The surface this antibody Fv covers is a patch of short strands and loops on a spike base protein of the RCAP_Rcc01079 family, from Novosphingobium. Hydrophobic side chains lie there among threonines and charged residues. Every complex here is modeled, and every binding outcome is a prediction rather than a measurement.

Target sequence: MSDPFETQSDAAFAPSRAPYAIVPNDTEQLALVPKGIYVGTGGDIVLRGIDGTTDVIYRNLPDASFVAVRALYVRATGTTAADLVGEA

Starting binder: VH: EVQLVESGAEVKKPGASVKVSCKASGYDFTRFYMHWVRQAPGQRLEWMGWIQPKRGETKYSQKFQDRVTITRDTSASTAYMELSSLRSEDTAIYYCARLVAGFEVSEDDAEDFNIDYWGQGTLVTVSS VL: QSALTQPASVSGSPGQSITISCTGTSSDVEDLGYVSWFQQHPGKAPKLMLYDASKRPSGVSSRFSGSKSGNTASLTISGLQAEDEADYYCSSDTKDVLYVFGGGTKLTVL

Numbering runs sequentially along each chain. H: and L: mark the binder's heavy and light chains, and residues without a prefix belong to the target. Each step mutates the parent, the best design so far.

## Step 1: A longer acid

What happens to binding when the binder carries H:D109E?

Prediction: Binding probably stays level. In CDR-H3, H:Asp109 rests against Ile57 and forms a salt bridge with Arg59. Glutamate keeps the bridge and gives up the packing, which suggests that the packing matters little. The parent stays.

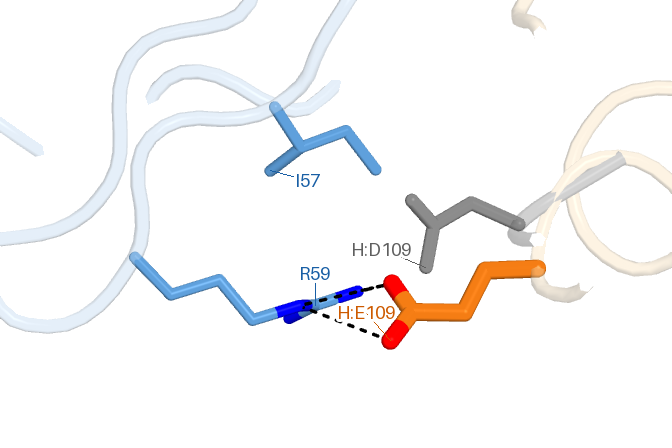
H:D109E near Ile57 and Arg59, with the old side chain gray, the new one orange and target residues blue. In every panel, a dashed line is a polar contact in that particular model; the text counts only contacts that most of the models share.

## Step 2: Hydroxyls and a proline

How should H:Y33F/S106T/D112P rank against the parent?

Prediction: Far below it. In the parent, H:Tyr33 of CDR-H1 lies against Asp26, Ala76 and Thr77, H:Ser106 makes a backbone hydrogen bond with Asp55, and H:Asp112 grazes Arg59. The variant has no reliable placement. Threonine's branch or proline's rigidity could distort CDR-H3, but the causes cannot be separated.

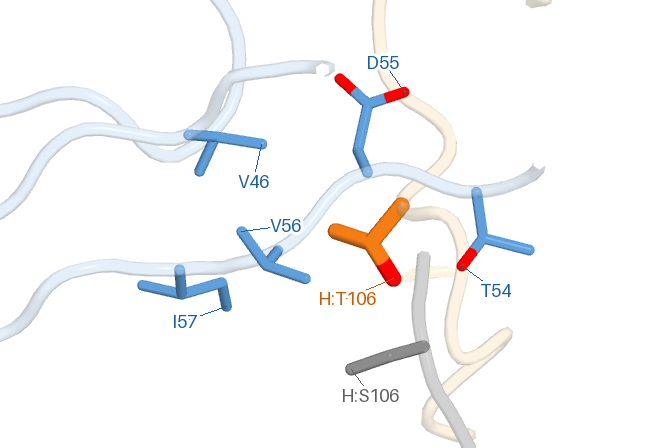
H:S106T, overlaid on the parent's pose, near Thr54, Asp55 and Ile57.

## Step 3: Exchanging arginine and lysine

Can H:R31K/K54R with L:Y34F be regarded as beneficial?

Prediction: Yes, and this becomes the parent. In CDR-H1, H:Lys31 keeps the backbone bond to Gly78 and the packing on Gly78 and Thr80. It loses arginine's additional bond to Gly78, but also its close approach to the positive Arg59, which may ease repulsion.

In CDR-H2, H:Arg54 lies against Thr80, where lysine bonded to the backbone. Neither residue at L:34 makes lasting contact, while H:Ser106 gains packing on Thr54. The credit belongs to the set.

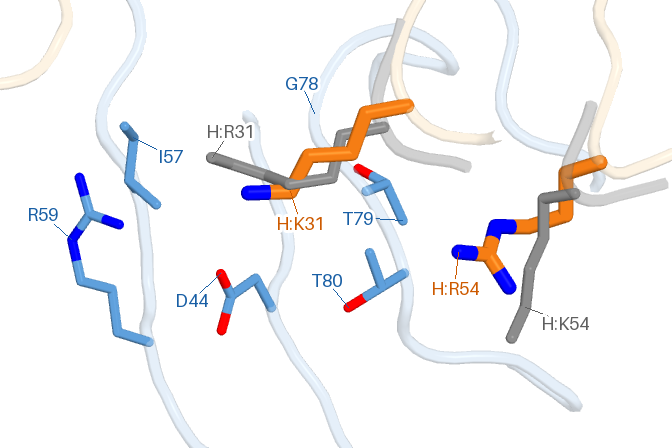
H:R31K/K54R near Asp44, Arg59, Gly78 and Thr80.

## Step 4: Redistributing bulk

What happens to binding with H:R54G/F103W/V105I?

Prediction: Binding probably deteriorates sharply. At H:103 in CDR-H3, tryptophan meets the same partners as phenylalanine: Asp26, Val46, Asp55, Arg75 and Thr77. However, glycine gives up Thr80, and H:Ile105 keeps Ile57 but loses valine's contact with Asp55.

H:Tyr33 gains Thr77, while H:Ser106 loses its Thr54 packing and a hydrogen bond to the Asp55 backbone. The extra bulk may unsettle the loop.

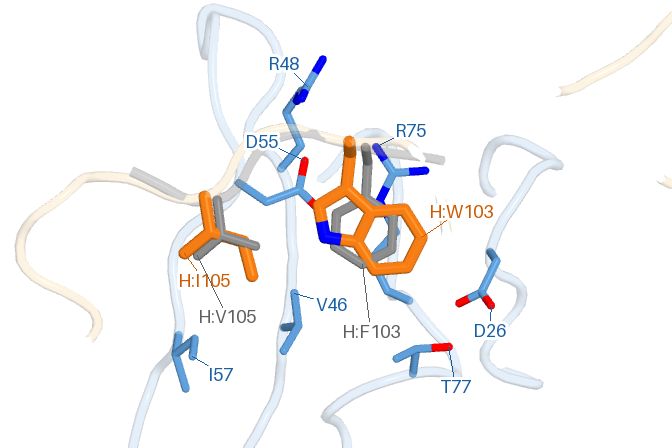
H:F103W/V105I near Val46, Asp55, Ile57 and Arg75.

## Step 5: From ring to branch

Where should H:F113L rank relative to the parent?

Prediction: Far below it. H:Phe113, in CDR-H3, spans Val46, Ile57, Thr77 and Gly78, whereas leucine only brushes Thr77. The binder shifts, and H:Ser106 leaves Thr54. With just one mutation involved, we can infer that this patch needs the ring's breadth as well as its hydrophobicity.

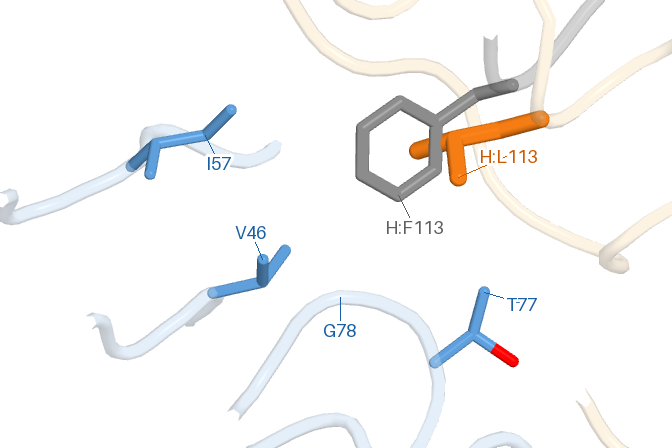
H:F113L near Val46, Ile57, Thr77 and Gly78.

## Step 6: Moving charges

Would H:R55V/V105R with L:D93Q help engage the target?

Prediction: No, it is strongly detrimental, and no dependable complex emerges. H:Arg55 only skims Val23 in the parent, and L:Asp93 makes no lasting contact. H:Val105 sits against Asp55 and Ile57, so a long, charged replacement there is a plausible, though unproven, cause.

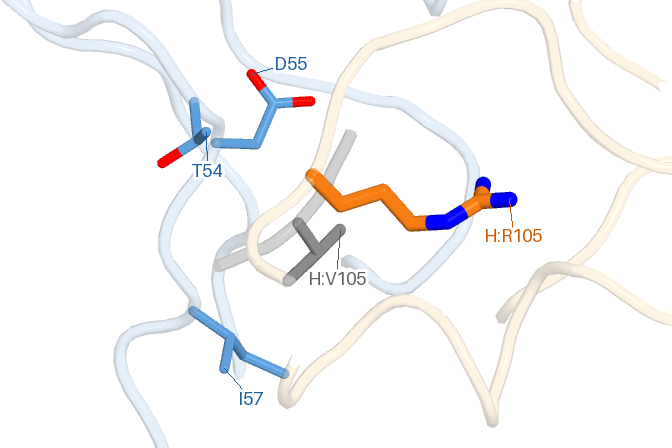
H:V105R near Thr54, Asp55 and Ile57.

## Step 7: Polar residues in CDR-H3

How does binding respond to H:F103D/E104N/V105K?

Prediction: It probably deteriorates greatly, leaving the binder's position uncertain. H:Glu104 lies against Thr54 and pairs its backbone with Asp55, a bond asparagine could in principle keep. Its neighbors, however, trade hydrophobic packing for charges, and aspartate at H:103 could be repelled by Asp26 and Asp55.

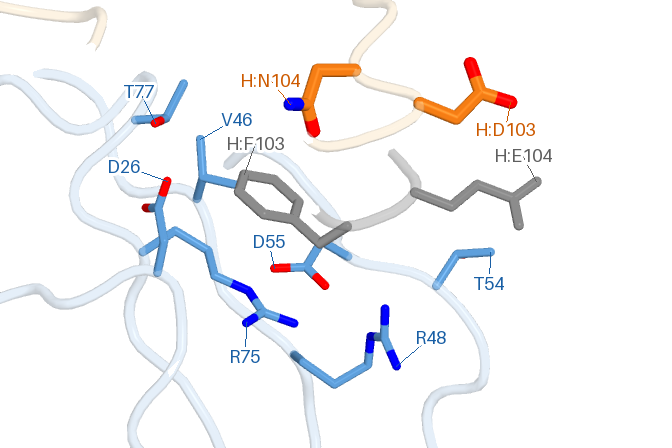
H:F103D/E104N, overlaid on the parent's pose, near Asp26, Val46, Thr54 and Asp55.

## Step 8: A glycine in CDR-L1

How should L:G33I rank against the parent?

Prediction: Above it, making it the new parent. Glycine has no lasting contact, whereas isoleucine reaches Thr27, whose methyl group suits a hydrophobic partner. L:Phe34 now meets Thr27 too. Farther away, H:Lys31 gains packing on Asp44 and H:Glu111 a salt bridge with Arg59, while H:Tyr33 leaves Asp26. The mutation earns the credit, though some of its effect may be indirect.

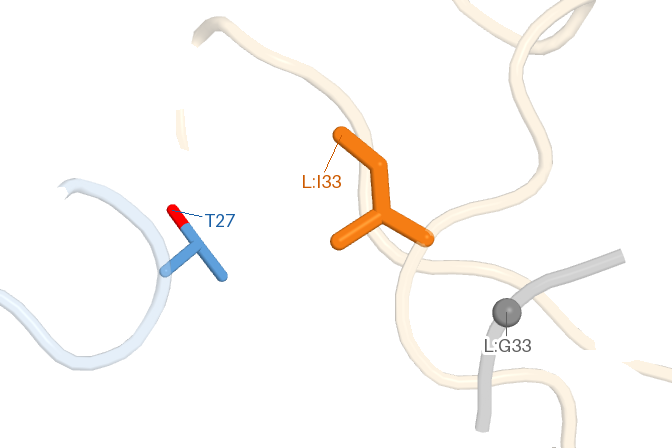
L:G33I beside Thr27.

## Step 9: Three loops together

Can H:R55S/I115D with L:V97Y be considered beneficial?

Prediction: No, it is highly detrimental. The variant finds no trustworthy pose. None of these positions, in CDR-H2, CDR-H3 and CDR-L3 respectively, holds a lasting contact in the parent, so the contacts leave the result unexplained.

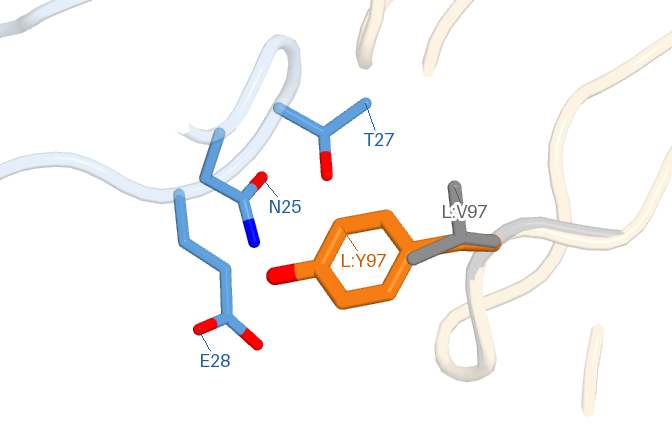
L:V97Y, overlaid on the parent's pose, near Asn25, Thr27 and Glu28.

## Step 10: A related combination

What happens to binding when the binder carries H:Y33Q/I115D with L:V97Y?

Prediction: Binding probably improves, and this becomes the parent. L:Tyr97 reaches Asn25 with a hydrogen bond that valine's side chain cannot make. H:Gln33 gives up tyrosine's packing on Ala76, H:Asp115 stays off the target, and H:Lys31 loses its packing on Asp44. The new bond may help, but two of these mutations also appear in step 9, so context evidently matters.

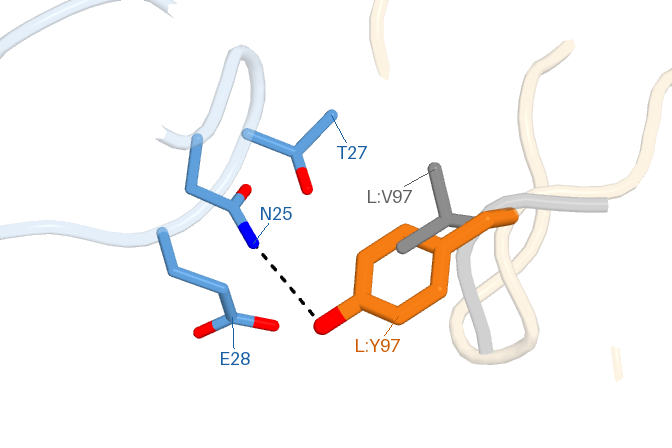
L:V97Y near Asn25, Thr27 and Glu28.

## Step 11: Aromatics and an acid

Where should H:K31F/F103Y/D109E rank?

Prediction: Far below the parent, with no credible placement. H:Lys31 forms a salt bridge with Asp44 in this parent, which phenylalanine cannot do, and tyrosine adds a hydroxyl to the closely surrounded H:103 ring. Either could be costly. H:Asp109 by now has no lasting contact.

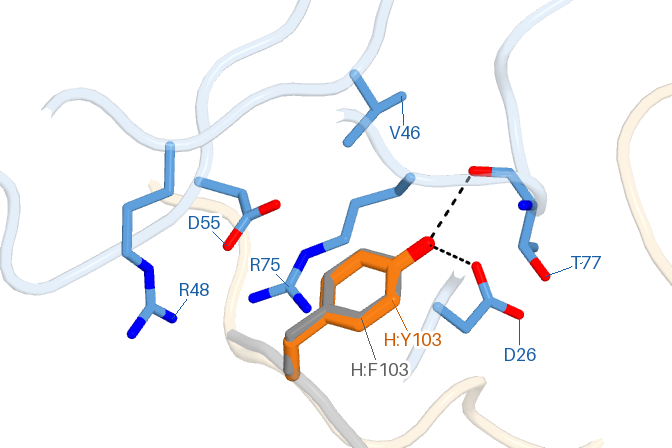
H:F103Y near Asp26, Val46, Asp55 and Arg75.

## Step 12: Serine in CDR-H2

Is H:R55S beneficial on its own?

Prediction: No, it is inconsequential, and the parent stays. Neither side chain holds on to the target. Notice that this variant differs from that of step 9 only in having glutamine instead of tyrosine at H:33. Glutamine therefore seems important in this background, for reasons the contacts do not reveal.

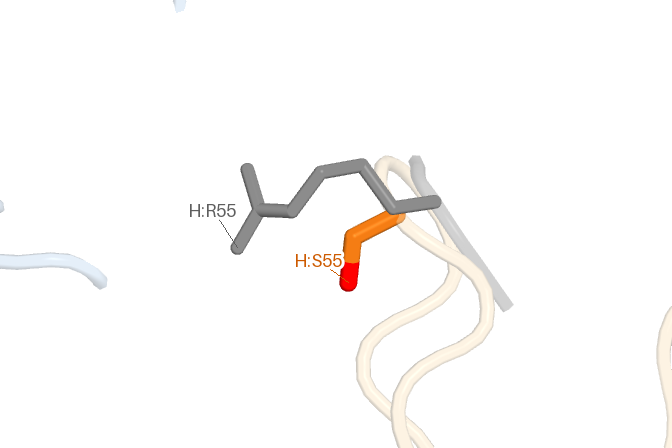
H:R55S, with no target residue close enough to be drawn.

## Step 13: Three aromatic positions

What becomes of binding with H:F103R and L:F34L/Y97W?

Prediction: It probably deteriorates severely, and the complex cannot be modeled with confidence. Arginine might pair with Asp26 or Asp55, but it would bring positive charge near Arg75 and Val46. The light-chain mutations also put the Thr27 packing and the Asn25 bond at risk.

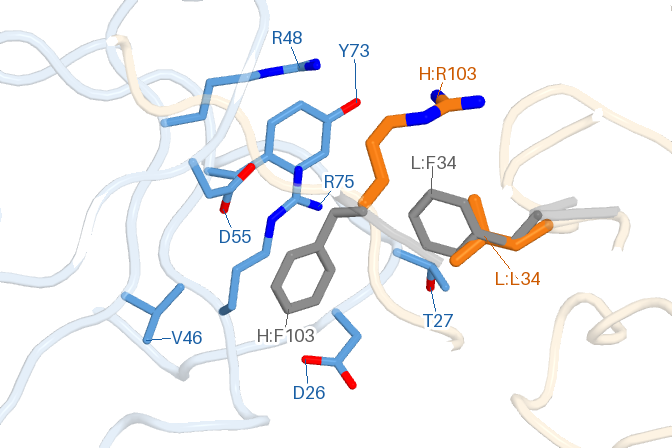
H:F103R with L:F34L, overlaid on the parent's pose, near Asp26, Thr27, Asp55 and Arg75.

## Step 14: Prolines in CDR-H3

How should H:A101P/F103Y/F113P rank against the parent?

Prediction: Well below it, without a settled pose. All three original residues lie against Thr77. Prolines constrain the backbone, and one replaces the ring that step 5 singles out, so the cost of tyrosine itself remains unknown.

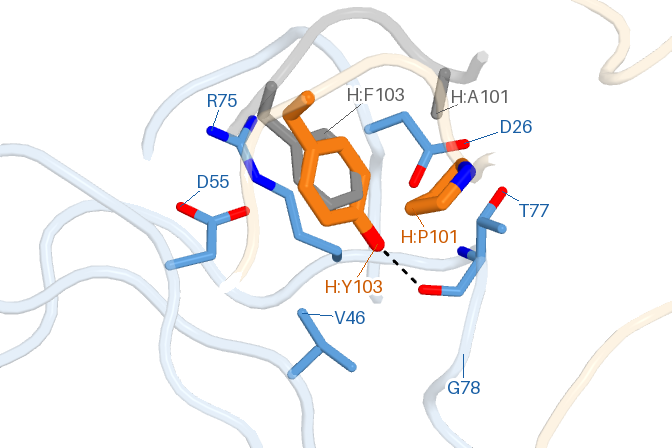
H:A101P/F103Y near Val46, Arg75, Thr77 and Gly78.

## Step 15: Basic residues and an amide

Can H:K31R/R54K with L:Y97N be regarded as beneficial?

Prediction: No, it is very detrimental. H:Arg31 keeps the Asp44 bridge and the Gly78 backbone bond but loses the packing on Gly78 and Thr80. Like lysine, it sits near Arg59, so repulsion alone does not distinguish them. H:Lys54 still meets Thr80.

L:Asn97, apparently too short for tyrosine's hydrogen bond, only grazes Pro24, Asn25 and Asp26. New packing between L:Lys95 and Glu28 does not make up the difference.

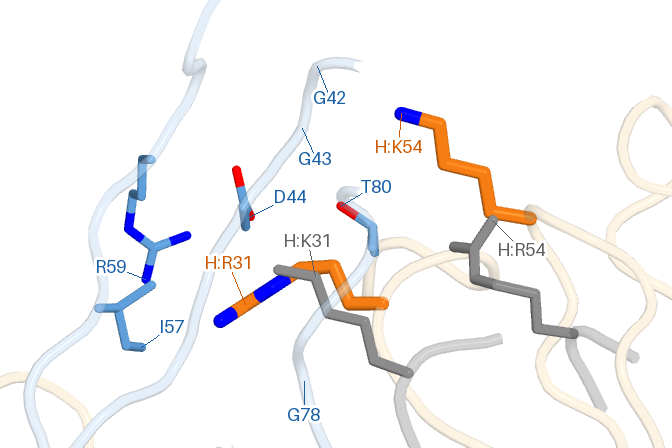
H:K31R/R54K near Asp44, Arg59, Gly78 and Thr80.

## Step 16: Valine in CDR-H3

What happens to binding with H:K31R/F103V and L:Y97N?

Prediction: Binding probably drops steeply. Two mutations recur from step 15, and now even the pose is uncertain. Valine is presumably too small to reach from Asp26 and Arg75 to Val46 as phenylalanine does.

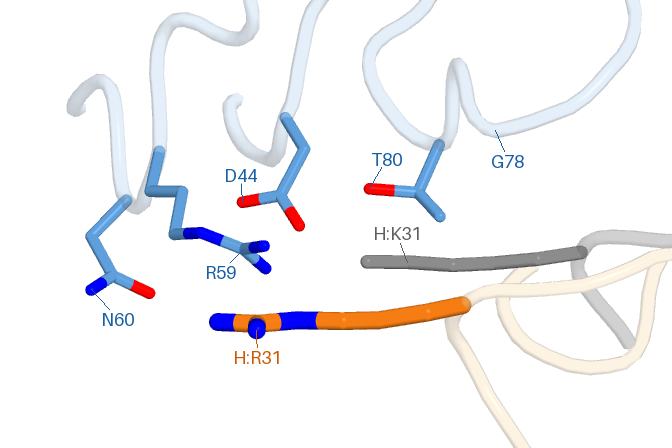
H:K31R near Asp44, Arg59, Gly78 and Thr80.

## Step 17: Conservative exchanges

Where should H:R54K with L:D31E/F34L rank?

Prediction: Far below the parent. H:Lys54 trades packing on Thr80 for a hydrogen bond to its backbone, and neither acid at L:31 makes lasting contact. L:Leu34 only brushes Asp26 and Thr27, where phenylalanine rests against Thr27. That looser fit may contribute.

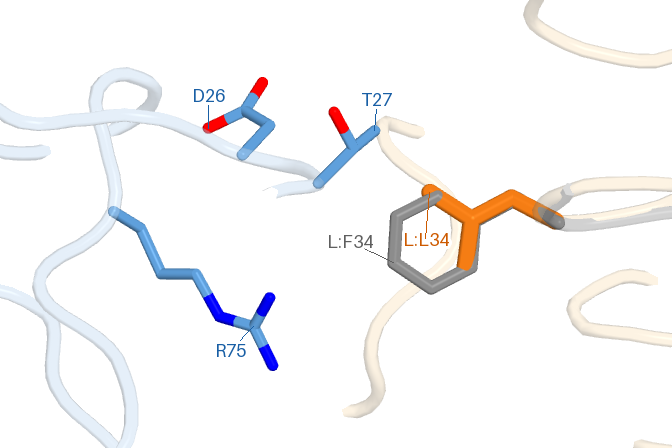
L:F34L near Asp26, Thr27 and Arg75.

## What the target asks of a binder

The best design comes from step 10 and carries H:R31K/Y33Q/K54R/I115D with L:G33I/Y34F/V97Y. Its modeled interface is confident, and it is predicted to bind far better than the starting design.

Final binder: VH: EVQLVESGAEVKKPGASVKVSCKASGYDFTKFQMHWVRQAPGQRLEWMGWIQPRRGETKYSQKFQDRVTITRDTSASTAYMELSSLRSEDTAIYYCARLVAGFEVSEDDAEDFNDDYWGQGTLVTVSS VL: QSALTQPASVSGSPGQSITISCTGTSSDVEDLIFVSWFQQHPGKAPKLMLYDASKRPSGVSSRFSGSKSGNTASLTISGLQAEDEADYYCSSDTKDYLYVFGGGTKLTVL

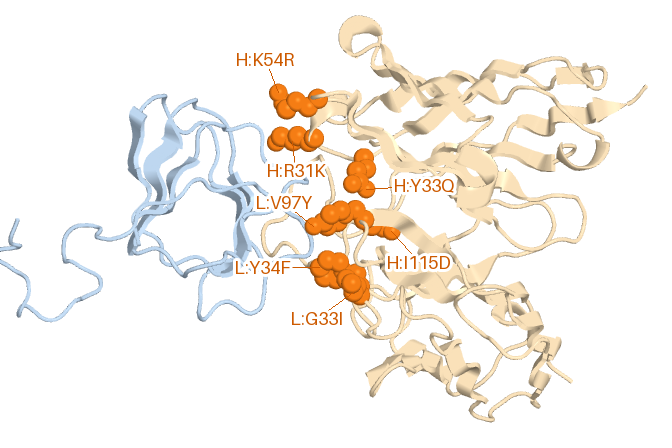
The whole final complex, with the target pale blue, the binder pale orange and side chains that differ from the start as orange spheres.

The predictions favor a CDR-H3 with phenylalanines at H:103 and H:113, covering Val46, Ile57, Thr77 and their neighbors. The evidence is direct for H:113, while H:103 is only ever changed in combination. Compact H:Ala101 and H:Val105 complete the packing, and H:Glu104 and H:Ser106 pair their backbones with Asp55.

Around this core, the predictions favor lysine at H:31 between Asp44 and Gly78, arginine at H:54 against Thr80, hydrophobic L:Ile33 and L:Phe34 on Thr27, and tyrosine at L:97 reaching Asn25, together with glutamine at H:33. Of these, only L:Ile33 is tested alone against its parent.

H:55 and H:109 appear tolerant of the single mutations tried. The predictions argue against shrinking the contacting rings, putting charges at H:103 or H:105, and adding prolines to CDR-H3.